# Nanobody mutations against a DUF1064 domain-containing protein

The target was a DUF1064 domain-containing protein from Pseudomonadota.

Target sequence: MAGFSRNSVEGKAASGRLALGRLKTGERNKTEQQYEAMLEDMRIAGDVLWYRFEGVKLRLADNTFYTPDFAVMLATGLMEMHEVKGFWQDDARVKIKVAAELYPFRFIAAVPRKKKDGGGWHVEVFE

Starting nanobody, numbered sequentially along the chain: QVQLQESGGGLVQPGGSLRLSCAASGTSISNSVLGWYRQAPGKERELVASIGIEGITKYAESVEGRFTISRDNVKNTLYLQMNSLKPEDTAMYYCRDYYLQSWGQGTQVTVSS

A model of the two together, with the target as the first chain:
């Protein structure tokens, strides 16, 4: 049966609750829900160890904060911050760039691809 | 237009080896999590191996020690080296970029005497 002889069994057992039907204080829009489903697939596959919607809040300056949509821990233990955008605005990119210079995390922006372009996500990495 | 194209499958005797290739076009695989899946007739598609953005690899228990996933960012190609093949490895093999929603047509691997 699935879950025999692997540590990923525990992650698989929890995956359904994390990917779907999870209730949080903050709301997820449809695009974020779709992205979370992809993160859960990556967690089941063992490439993502852990993720949390709005899991961290980063200070950029006095009274200026940035909450990435997802905090994601890769299998190596490296932390990434993922921002999911339905459409791209220039001022949003500024916050990500500032955060990437201030914090030792890897920052990702993901934008949905249209179905005619192959679907899924276009990913931009900020360092 | 983003596409993944699998190749390298074929008929091989038990104990033999094959190397599968997955050529990507329209996107760079260097920023992606990639995987090989397989589907035998009447069964669900299952993950065989994955390689993360940082290069860490993972394998299904049934293939660990026999299969090796790798990628060549210059050729923009993902590979699966399959050694010590068994009849149970017979399946259609697919590569996947986790950031893409679509699957390729796959490449058939048949292990039989």
């Amino acid at each position: 049966m699935a879950g025999f002889s692997r540590n990923s069994v525990e992650g698989k057992a929890a995956s359904g609750r994390l990917a779907l039907g999870r209730l949080k204080t903050g709301e997820r829009n449809k695009t974020e829900q779709q992205y979370e489903a992809m993160l859960e697939d990556m967690r089941i596959a063992g490439d993502v160890l852990w993720y949390r919607f709005e899991g961290v809040k980063l200070r950029l300056a006095d009274n200026t904060f940035y909450t990435p949509d997802f905090a994601v821990m890769l299998a190596t233990g490296l932390m990434e911050m993922h921002e999911v955008k339905g459409f791209w605005q220039d001022d949003a990119r500024v916050k990500i760039k500032v955060a990437a210079e201030l914090y030792p995390f890897r920052f990702i922006a993901a934008v949905p691809r249209k179905k005619k372009d192959g679907g899924g996500w276009h990913v931009e990495v900020f360092e | 237009q983003v596409q993944l194209q699998e190749s390298g499958g074929g008929l091989v005797q038990p104990g033999g080896s094959l190397r599968l290739s997955c050529a990507a076009s329209g996107t760079s695989i260097s920023n992606s999590v990639l995987g090989w899946y397989r589907q035998a007739p009447g069964k669900e598609r299952e993950l065989v191996a994955s390689i993360g953005i940082e290069g860490i690899t993972k394998y299904a228990e049934s293939v660990e020690g026999r299969f090796t996933i790798s990628r060549d960012n210059v050729k923009n190609t993902l590979y699966l080296q399959m050694n010590s093949l068994k009849p149970e490895d017979t399946a259609m093999y697919y590569c996947r970029d986790y950031y893409l929603q679509s699957w390729g047509q796959g490449t058939q691997v048949t292990v039989s005497s």

However plausible they look, the structures and binding effects described here were all computed, and none was measured.

## Leu100 to Ala

Changing Leu100 to Ala in the binder's CDR3 gave a variant that ranked higher, and the mutation was kept. Both side chains only grazed the target loop around Arg113, Gly119 and Gly120. Elsewhere, binder Tyr37, Ile53 and Tyr98 gained contacts with target Ala45, Val125 and Asp47, respectively, while binder Arg96 lost its salt bridge to target Asp41. The gain may have come from the interface resettling as a whole.

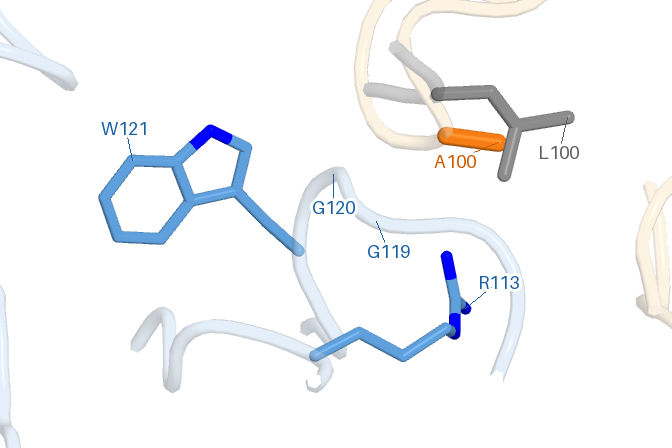
Leu100 to Ala, with the old side chain gray, the new one orange, and target Arg113, Gly119, Gly120 and Trp121 blue. In every panel, a dashed line is a polar contact in that particular model; the text counts only contacts that most of the models share.

## Ile53 to Arg

Ile53 to Arg, in CDR2, ranked higher and was carried forward. Isoleucine had rested against target Val125, whereas arginine formed a salt bridge with Glu80 on a target strand. That pairing probably outweighed the nearby positive charge of target Arg106. The bridge from binder Arg96 to target Asp41 also returned.

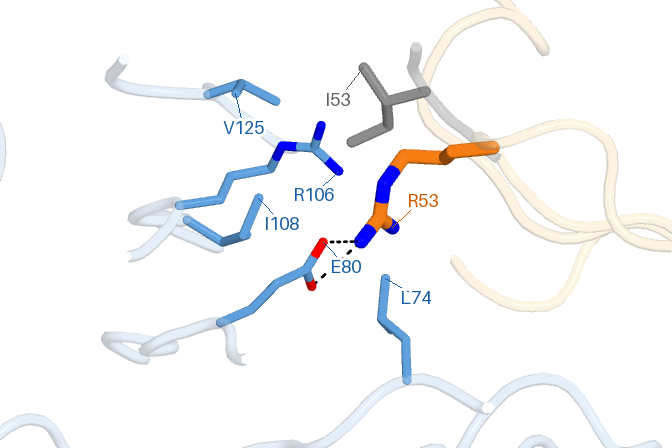
Ile53 to Arg among target Glu80, Arg106 and Val125.

## Gly52 to His and Gln101 to Leu

Combining Gly52 to His in CDR2 with Gln101 to Leu in CDR3 left the ranking about the same, and neither was kept. Glycine had scarcely reached target Asp47, and histidine lay against target Leu74. Leucine retained the glutamine's contact with target Gly120 but gave up Met38 and Trp121. A gain and a loss may have cancelled, or both may have mattered little.

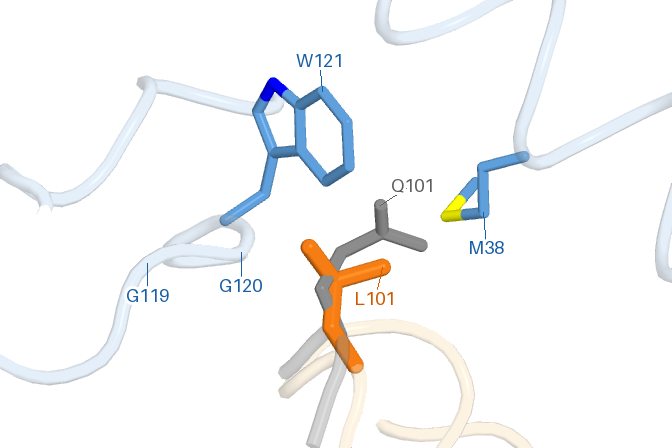
Gln101 to Leu beside target Met38, Gly120 and Trp121.

## Ile56 to Thr

With Ile56 changed to Thr in CDR2, the variant ranked about level with the best design so far, so isoleucine stayed. Both beta-branched residues touched target Thr76, suggesting that this loop contact did not require a wholly nonpolar partner.

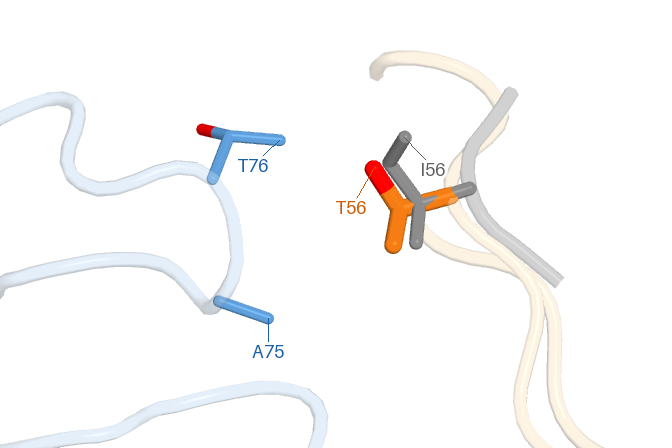
Ile56 to Thr next to target Ala75 and Thr76.

## Gln101 to Asp

The CDR3 mutation Gln101 to Asp ranked higher and was adopted. Glutamine had lain against target Met38, Gly120 and Trp121, yet aspartate merely brushed Gly120, so the local contacts did not explain the gain. A negative charge may have suited a target loop bearing Arg113, Lys115 and Lys116, although the aspartate formed no salt bridge.

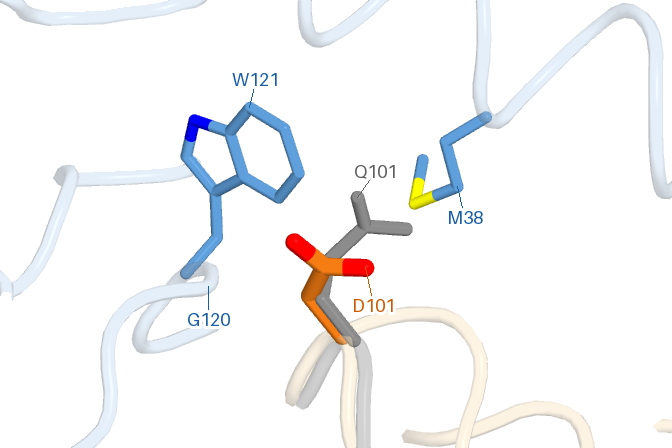
Gln101 to Asp near target Met38, Gly120 and Trp121.

## Asn31 to Leu

Asn31 to Leu, in CDR1, made little difference to the ranking and was set aside. Either residue met Val123 and Val125 on a target strand. Leucine is the more natural partner for valines, but it reached nothing new.

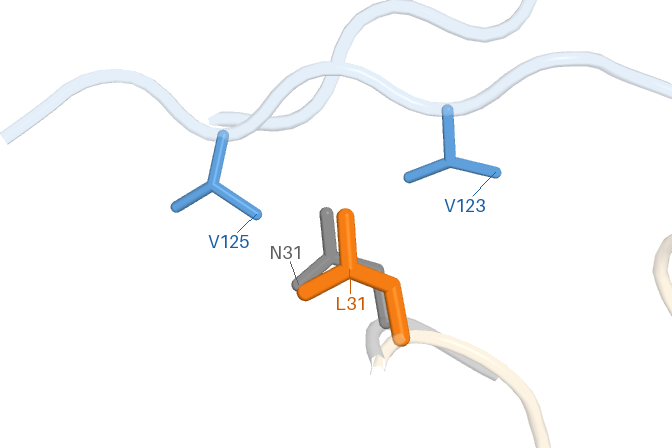
Asn31 to Leu beside target Val123 and Val125.

## Glu54 to Asp and Ala100 to Leu

Glu54 to Asp in CDR2, together with Ala100 to Leu in CDR3, ranked higher and became the best design so far. The shorter acid preserved a salt bridge to target Arg106, though it sat near the like charge of target Glu80. The restored leucine leaned on target Arg113, which alanine had only skimmed. Binder Asp101 also gained a backbone hydrogen bond with target Gly118, and binder Val2 reached target Asp117.

Neither mutation was tested alone in this setting, but the return of leucine suggested that alanine's earlier advantage depended on its neighbours.

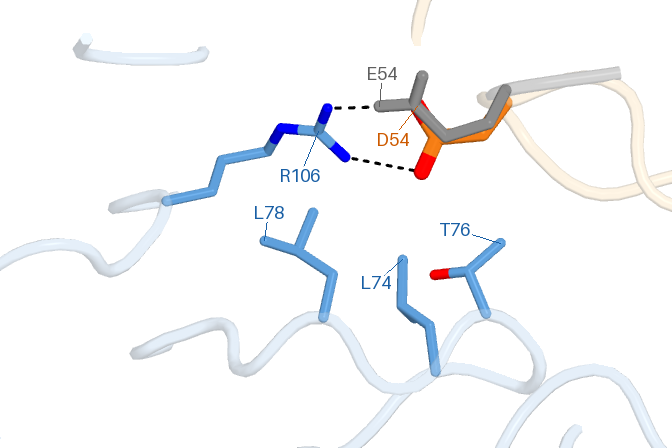
Glu54 to Asp with target Leu74, Thr76, Leu78 and Arg106.

## Arg96 to Asn and Tyr99 to Thr

The CDR3 pair Arg96 to Asn and Tyr99 to Thr ranked far lower and was dropped. The nanobody could no longer be placed reliably, so there were no new contacts to read. Arginine had formed the salt bridge to target Asp41. Tyrosine had hydrogen-bonded to target Tyr35 and the Trp121 backbone while covering Met38, Met42 and Val123. Short, neutral replacements presumably could not supply that charge and surface, though this variant did not separate their effects.

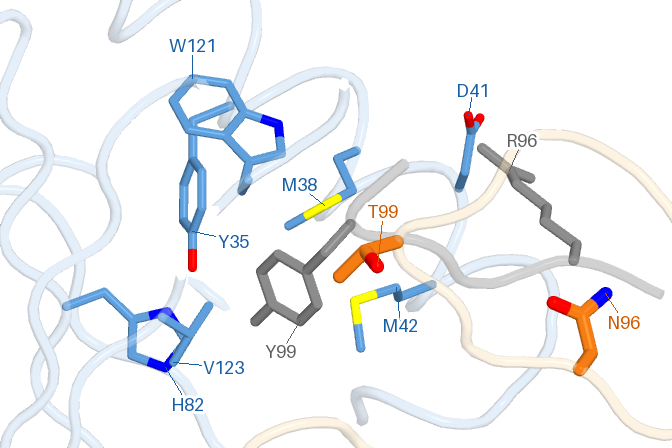
Arg96 to Asn and Tyr99 to Thr with target Tyr35, Met38, Asp41, Met42 and Trp121.

## Ser50 to Lys and Asp101 to Asn

A variant carrying Ser50 to Lys in CDR2 and Asp101 to Asn in CDR3 ranked far lower and was discarded. Its position on the target was too uncertain to interpret. Serine had hydrogen-bonded to target Asp47, and aspartate had followed the target backbone from Gly118 to Gly120. Crowding by the long lysine, loss of the negative charge, or both could have been responsible.

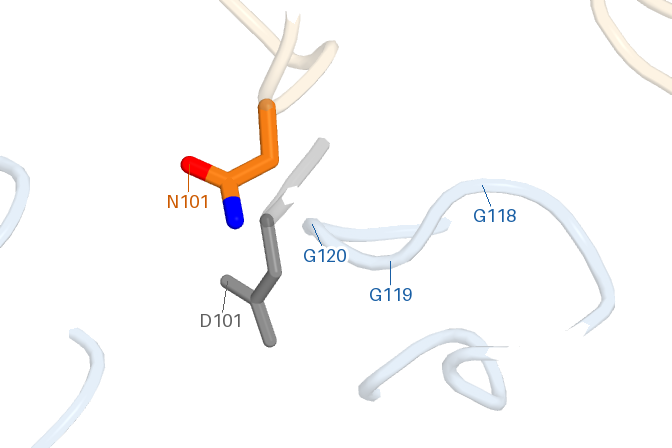
Asp101 to Asn alongside target Gly118, Gly119 and Gly120.

## Ile56 to Leu and Tyr98 to Phe

Pairing Ile56 to Leu in CDR2 with Tyr98 to Phe in CDR3 moved the design higher in the ranking, and both were retained. Leucine extended the contact with target Thr76 to Ala75. Phenylalanine kept the ring against Asp41 and Met42 of the target helix and added Ala45, a largely nonpolar patch that may have had little use for a hydroxyl. Binder Ser50 meanwhile switched its hydrogen bond from target Asp47 to the Ala45 backbone. The credit could not be divided between the mutations.

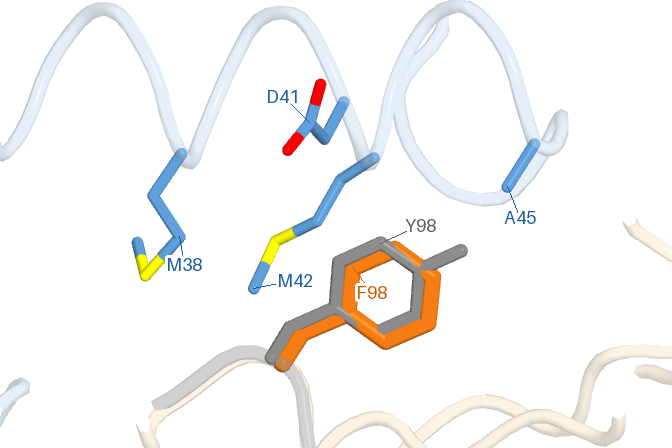
Tyr98 to Phe against target Met38, Asp41, Met42 and Ala45.

## Phe98 to Met

Phe98 to Met ranked far lower, so CDR3 kept its phenylalanine. Methionine still reached target Asp41 and Met42 but lost Ala45, and the hydrogen bond from binder Ser50 to that alanine went too. The helix appeared to favor a broad, rigid ring over a flexible hydrophobic chain.

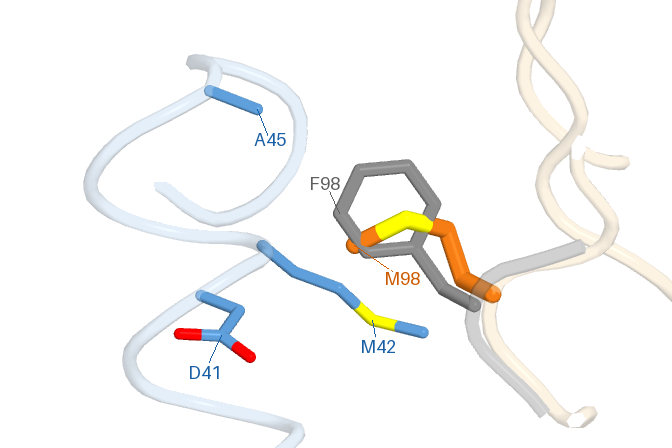
Phe98 to Met against target Asp41, Met42 and Ala45.

## Gly52 to Met and Lys58 to Arg

Together, the CDR2 mutations Gly52 to Met and Lys58 to Arg ranked far lower and were not kept. Methionine contacted target Asp47 and Leu74, where glycine had offered almost nothing. Arginine kept the lysine's contact with target Gly46 and added a salt bridge to Asp47 and a hydrogen bond to the Ala45 backbone.

However, binder Ser50 moved from target Ala45 back to Asp47, and binder Phe98 lost target Asp41. The added contacts may have disturbed the fit on the helix, though they did not clearly explain so large a fall.

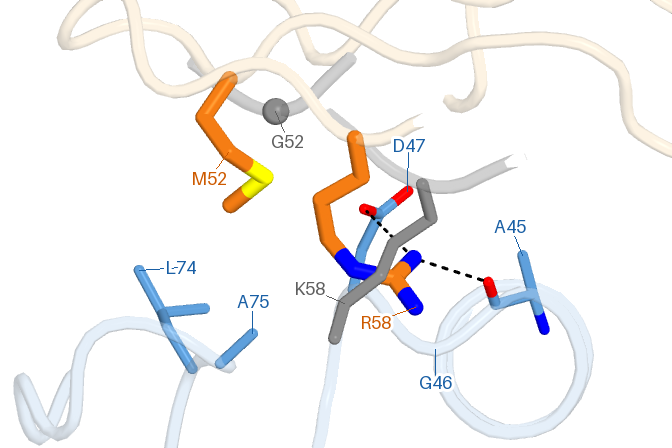
Gly52 to Met and Lys58 to Arg around target Ala45, Gly46, Asp47 and Leu74.

## Leu56 to Phe

The ranking hardly moved with Leu56 to Phe in CDR2, and leucine remained. The ring met the same target residues, Ala75 and Thr76, while binder Lys58 lost touch with target Gly46. Extra bulk seemed tolerated but unrewarded.

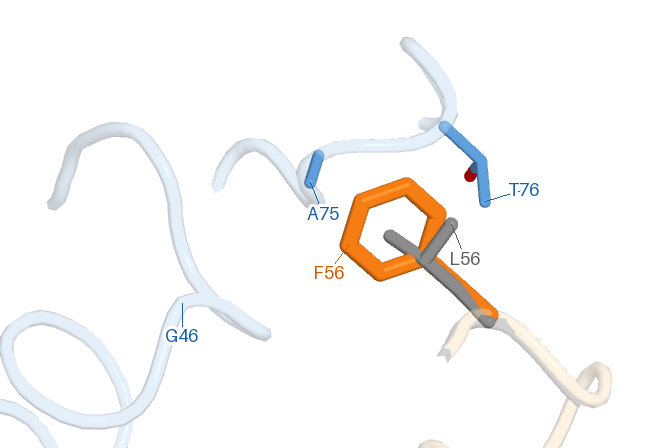
Leu56 to Phe near target Gly46, Ala75 and Thr76.

## Ser102 to Thr

Ser102 to Thr, in CDR3, ranked on a par with the best design so far and was not adopted. Serine had only glanced off target Gly118, whereas threonine settled against it and made a backbone hydrogen bond. The closer contact brought no predicted gain in binding.

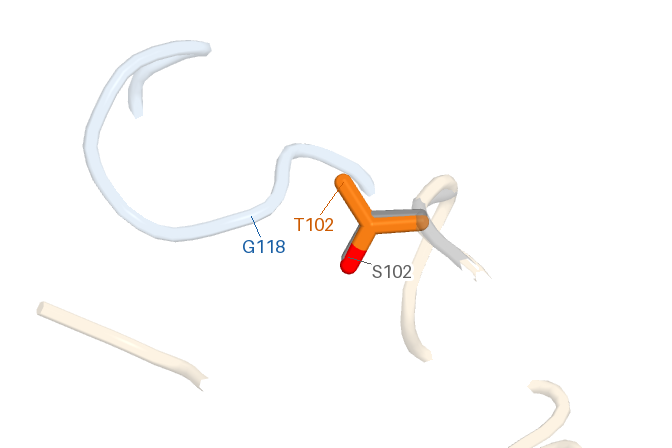
Ser102 to Thr beside target Gly118.

## Val33 to Leu and Ser102 to Tyr

Val33 to Leu in CDR1 with Ser102 to Tyr in CDR3 ranked far lower, and both were dropped. Leucine touched target Met42 and Asp47 as valine had, and tyrosine engaged target Gly118 as little as serine. Elsewhere, binder Ser50 lost its bond to target Ala45, and binder Tyr99 lost target Tyr35. Either larger side chain might have nudged the nanobody away from the helix.

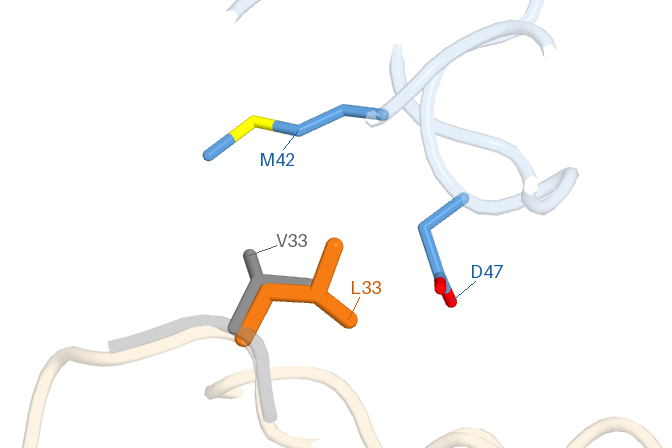
Val33 to Leu with target Met42 and Asp47.

## Tyr99 to Thr

On its own, Tyr99 to Thr in CDR3 ranked far lower, so tyrosine stayed. The backbone hydrogen bond to target Trp121 survived, but the packing against target Tyr35, Met38, Met42, Trp121 and Val123 vanished. This pointed to the aromatic side chain, lodged between helix and strand, as an anchor that backbone pairing could not replace.

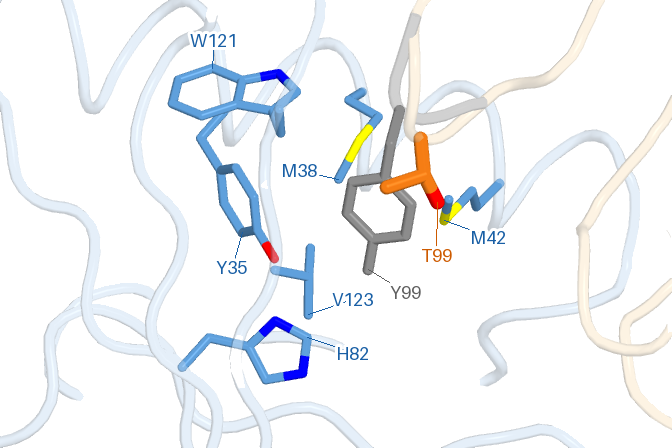
Tyr99 to Thr among target Tyr35, Met38, Met42, Trp121 and Val123.

## Asn31 to Ile and Arg96 to Tyr

The variant with Asn31 to Ile in CDR1 and Arg96 to Tyr in CDR3 ranked far lower and was discarded. Isoleucine added target Val123 to the existing Val125 contact. Tyrosine forfeited the salt bridge to target Asp41 and found no stable partner. Since leucine had been tolerated at binder position 31, losing the arginine was the likelier cause, though that was not isolated.

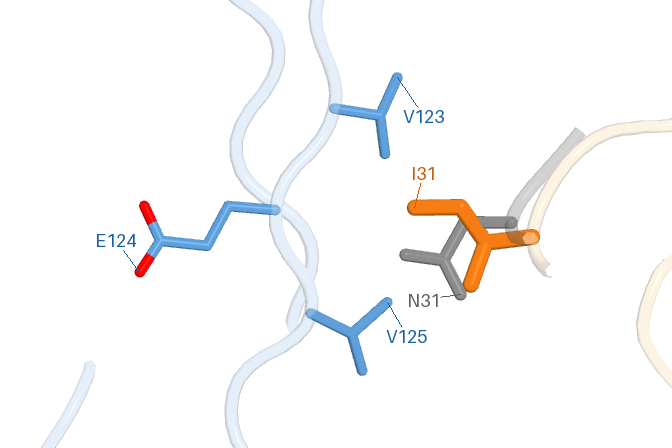
Asn31 to Ile along target Val123, Glu124 and Val125.

## Asp101 to His

Changing Asp101 to His in CDR3 lowered the ranking, and aspartate was retained. Histidine preserved the hydrogen bonds to the backbone of target Gly118 and Gly120 and still lay against Gly119. With so little change in contacts, the missing negative charge was a plausible explanation.

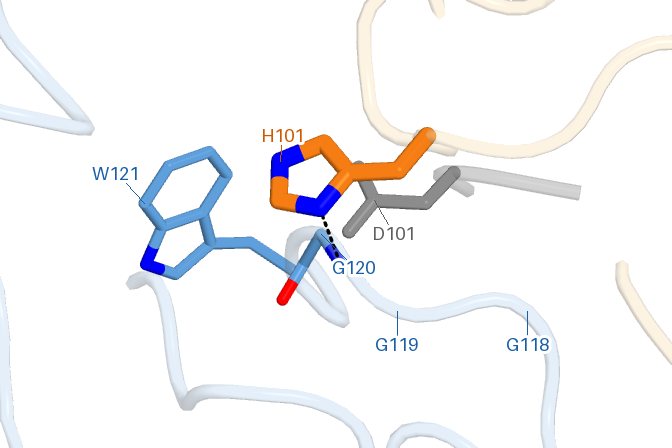
Asp101 to His beside target Gly118, Gly119, Gly120 and Trp121.

## Val33 to Ile and Asp101 to Trp

Val33 to Ile in CDR1 plus Asp101 to Trp in CDR3 ranked lower, and neither was kept. Isoleucine matched the valine's contacts with target Met42 and Asp47. Tryptophan spread over target Lys115, Gly119 and Gly120 but lacked the aspartate's charge and its hydrogen bonds to the loop. Binder Ser50 also shifted from target Ala45 to Asp47. The lost loop bonds may have mattered, but a cost from isoleucine could not be excluded.

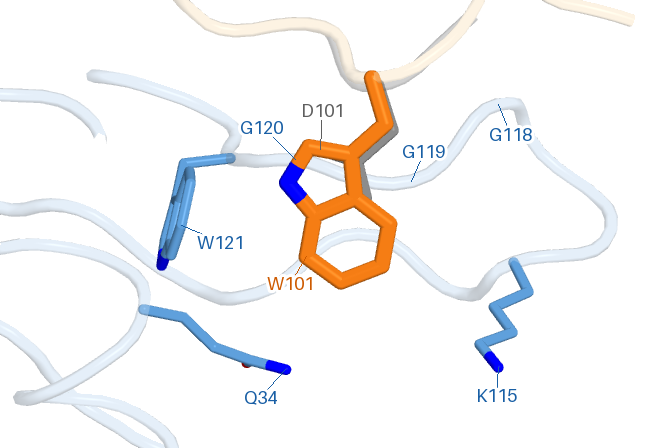
Asp101 to Trp near target Lys115, Gly118, Gly119 and Gly120.

## The final design

The best design overall was the one reached with Ile56 to Leu and Tyr98 to Phe. It also carried Ile53 to Arg, Glu54 to Asp and Gln101 to Asp, with Leu100 restored. It ranked far higher than the starting nanobody, and its interface was predicted with confidence.

Final sequence: QVQLQESGGGLVQPGGSLRLSCAASGTSISNSVLGWYRQAPGKERELVASIGRDGLTKYAESVEGRFTISRDNVKNTLYLQMNSLKPEDTAMYYCRDFYLDSWGQGTQVTVSS

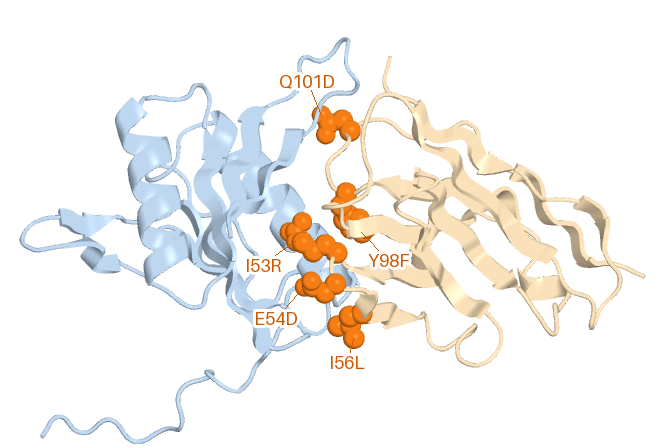
The final complex, with the target pale blue, the binder pale orange and the side chains that differ from the start as orange spheres.

## What this target wants from a binder

The predictions favored an interface built on aromatic residues in CDR3, with binder Tyr99 between the target helix and the Trp121 strand, and binder Phe98 against target Asp41, Met42 and Ala45. Around them they favored complementary charges: binder Arg96 opposite target Asp41, binder Arg53 opposite target Glu80, and an acid at binder position 54 opposite target Arg106. Aspartate was the preferred residue at binder position 101, along the target's glycine-rich loop.

Binder positions 31 and 56 accepted both polar and nonpolar side chains. The clearest changes to avoid were removing the ring at binder position 98 or 99 and, less severely, exchanging Asp101 for histidine. Replacing binder Arg96, enlarging Val33 or Ser50, and combining Met52 with Arg58 were also disfavored, though only in paired mutations. Extra contacts alone did not reliably improve predicted binding, particularly when the fit against the target helix shifted with them.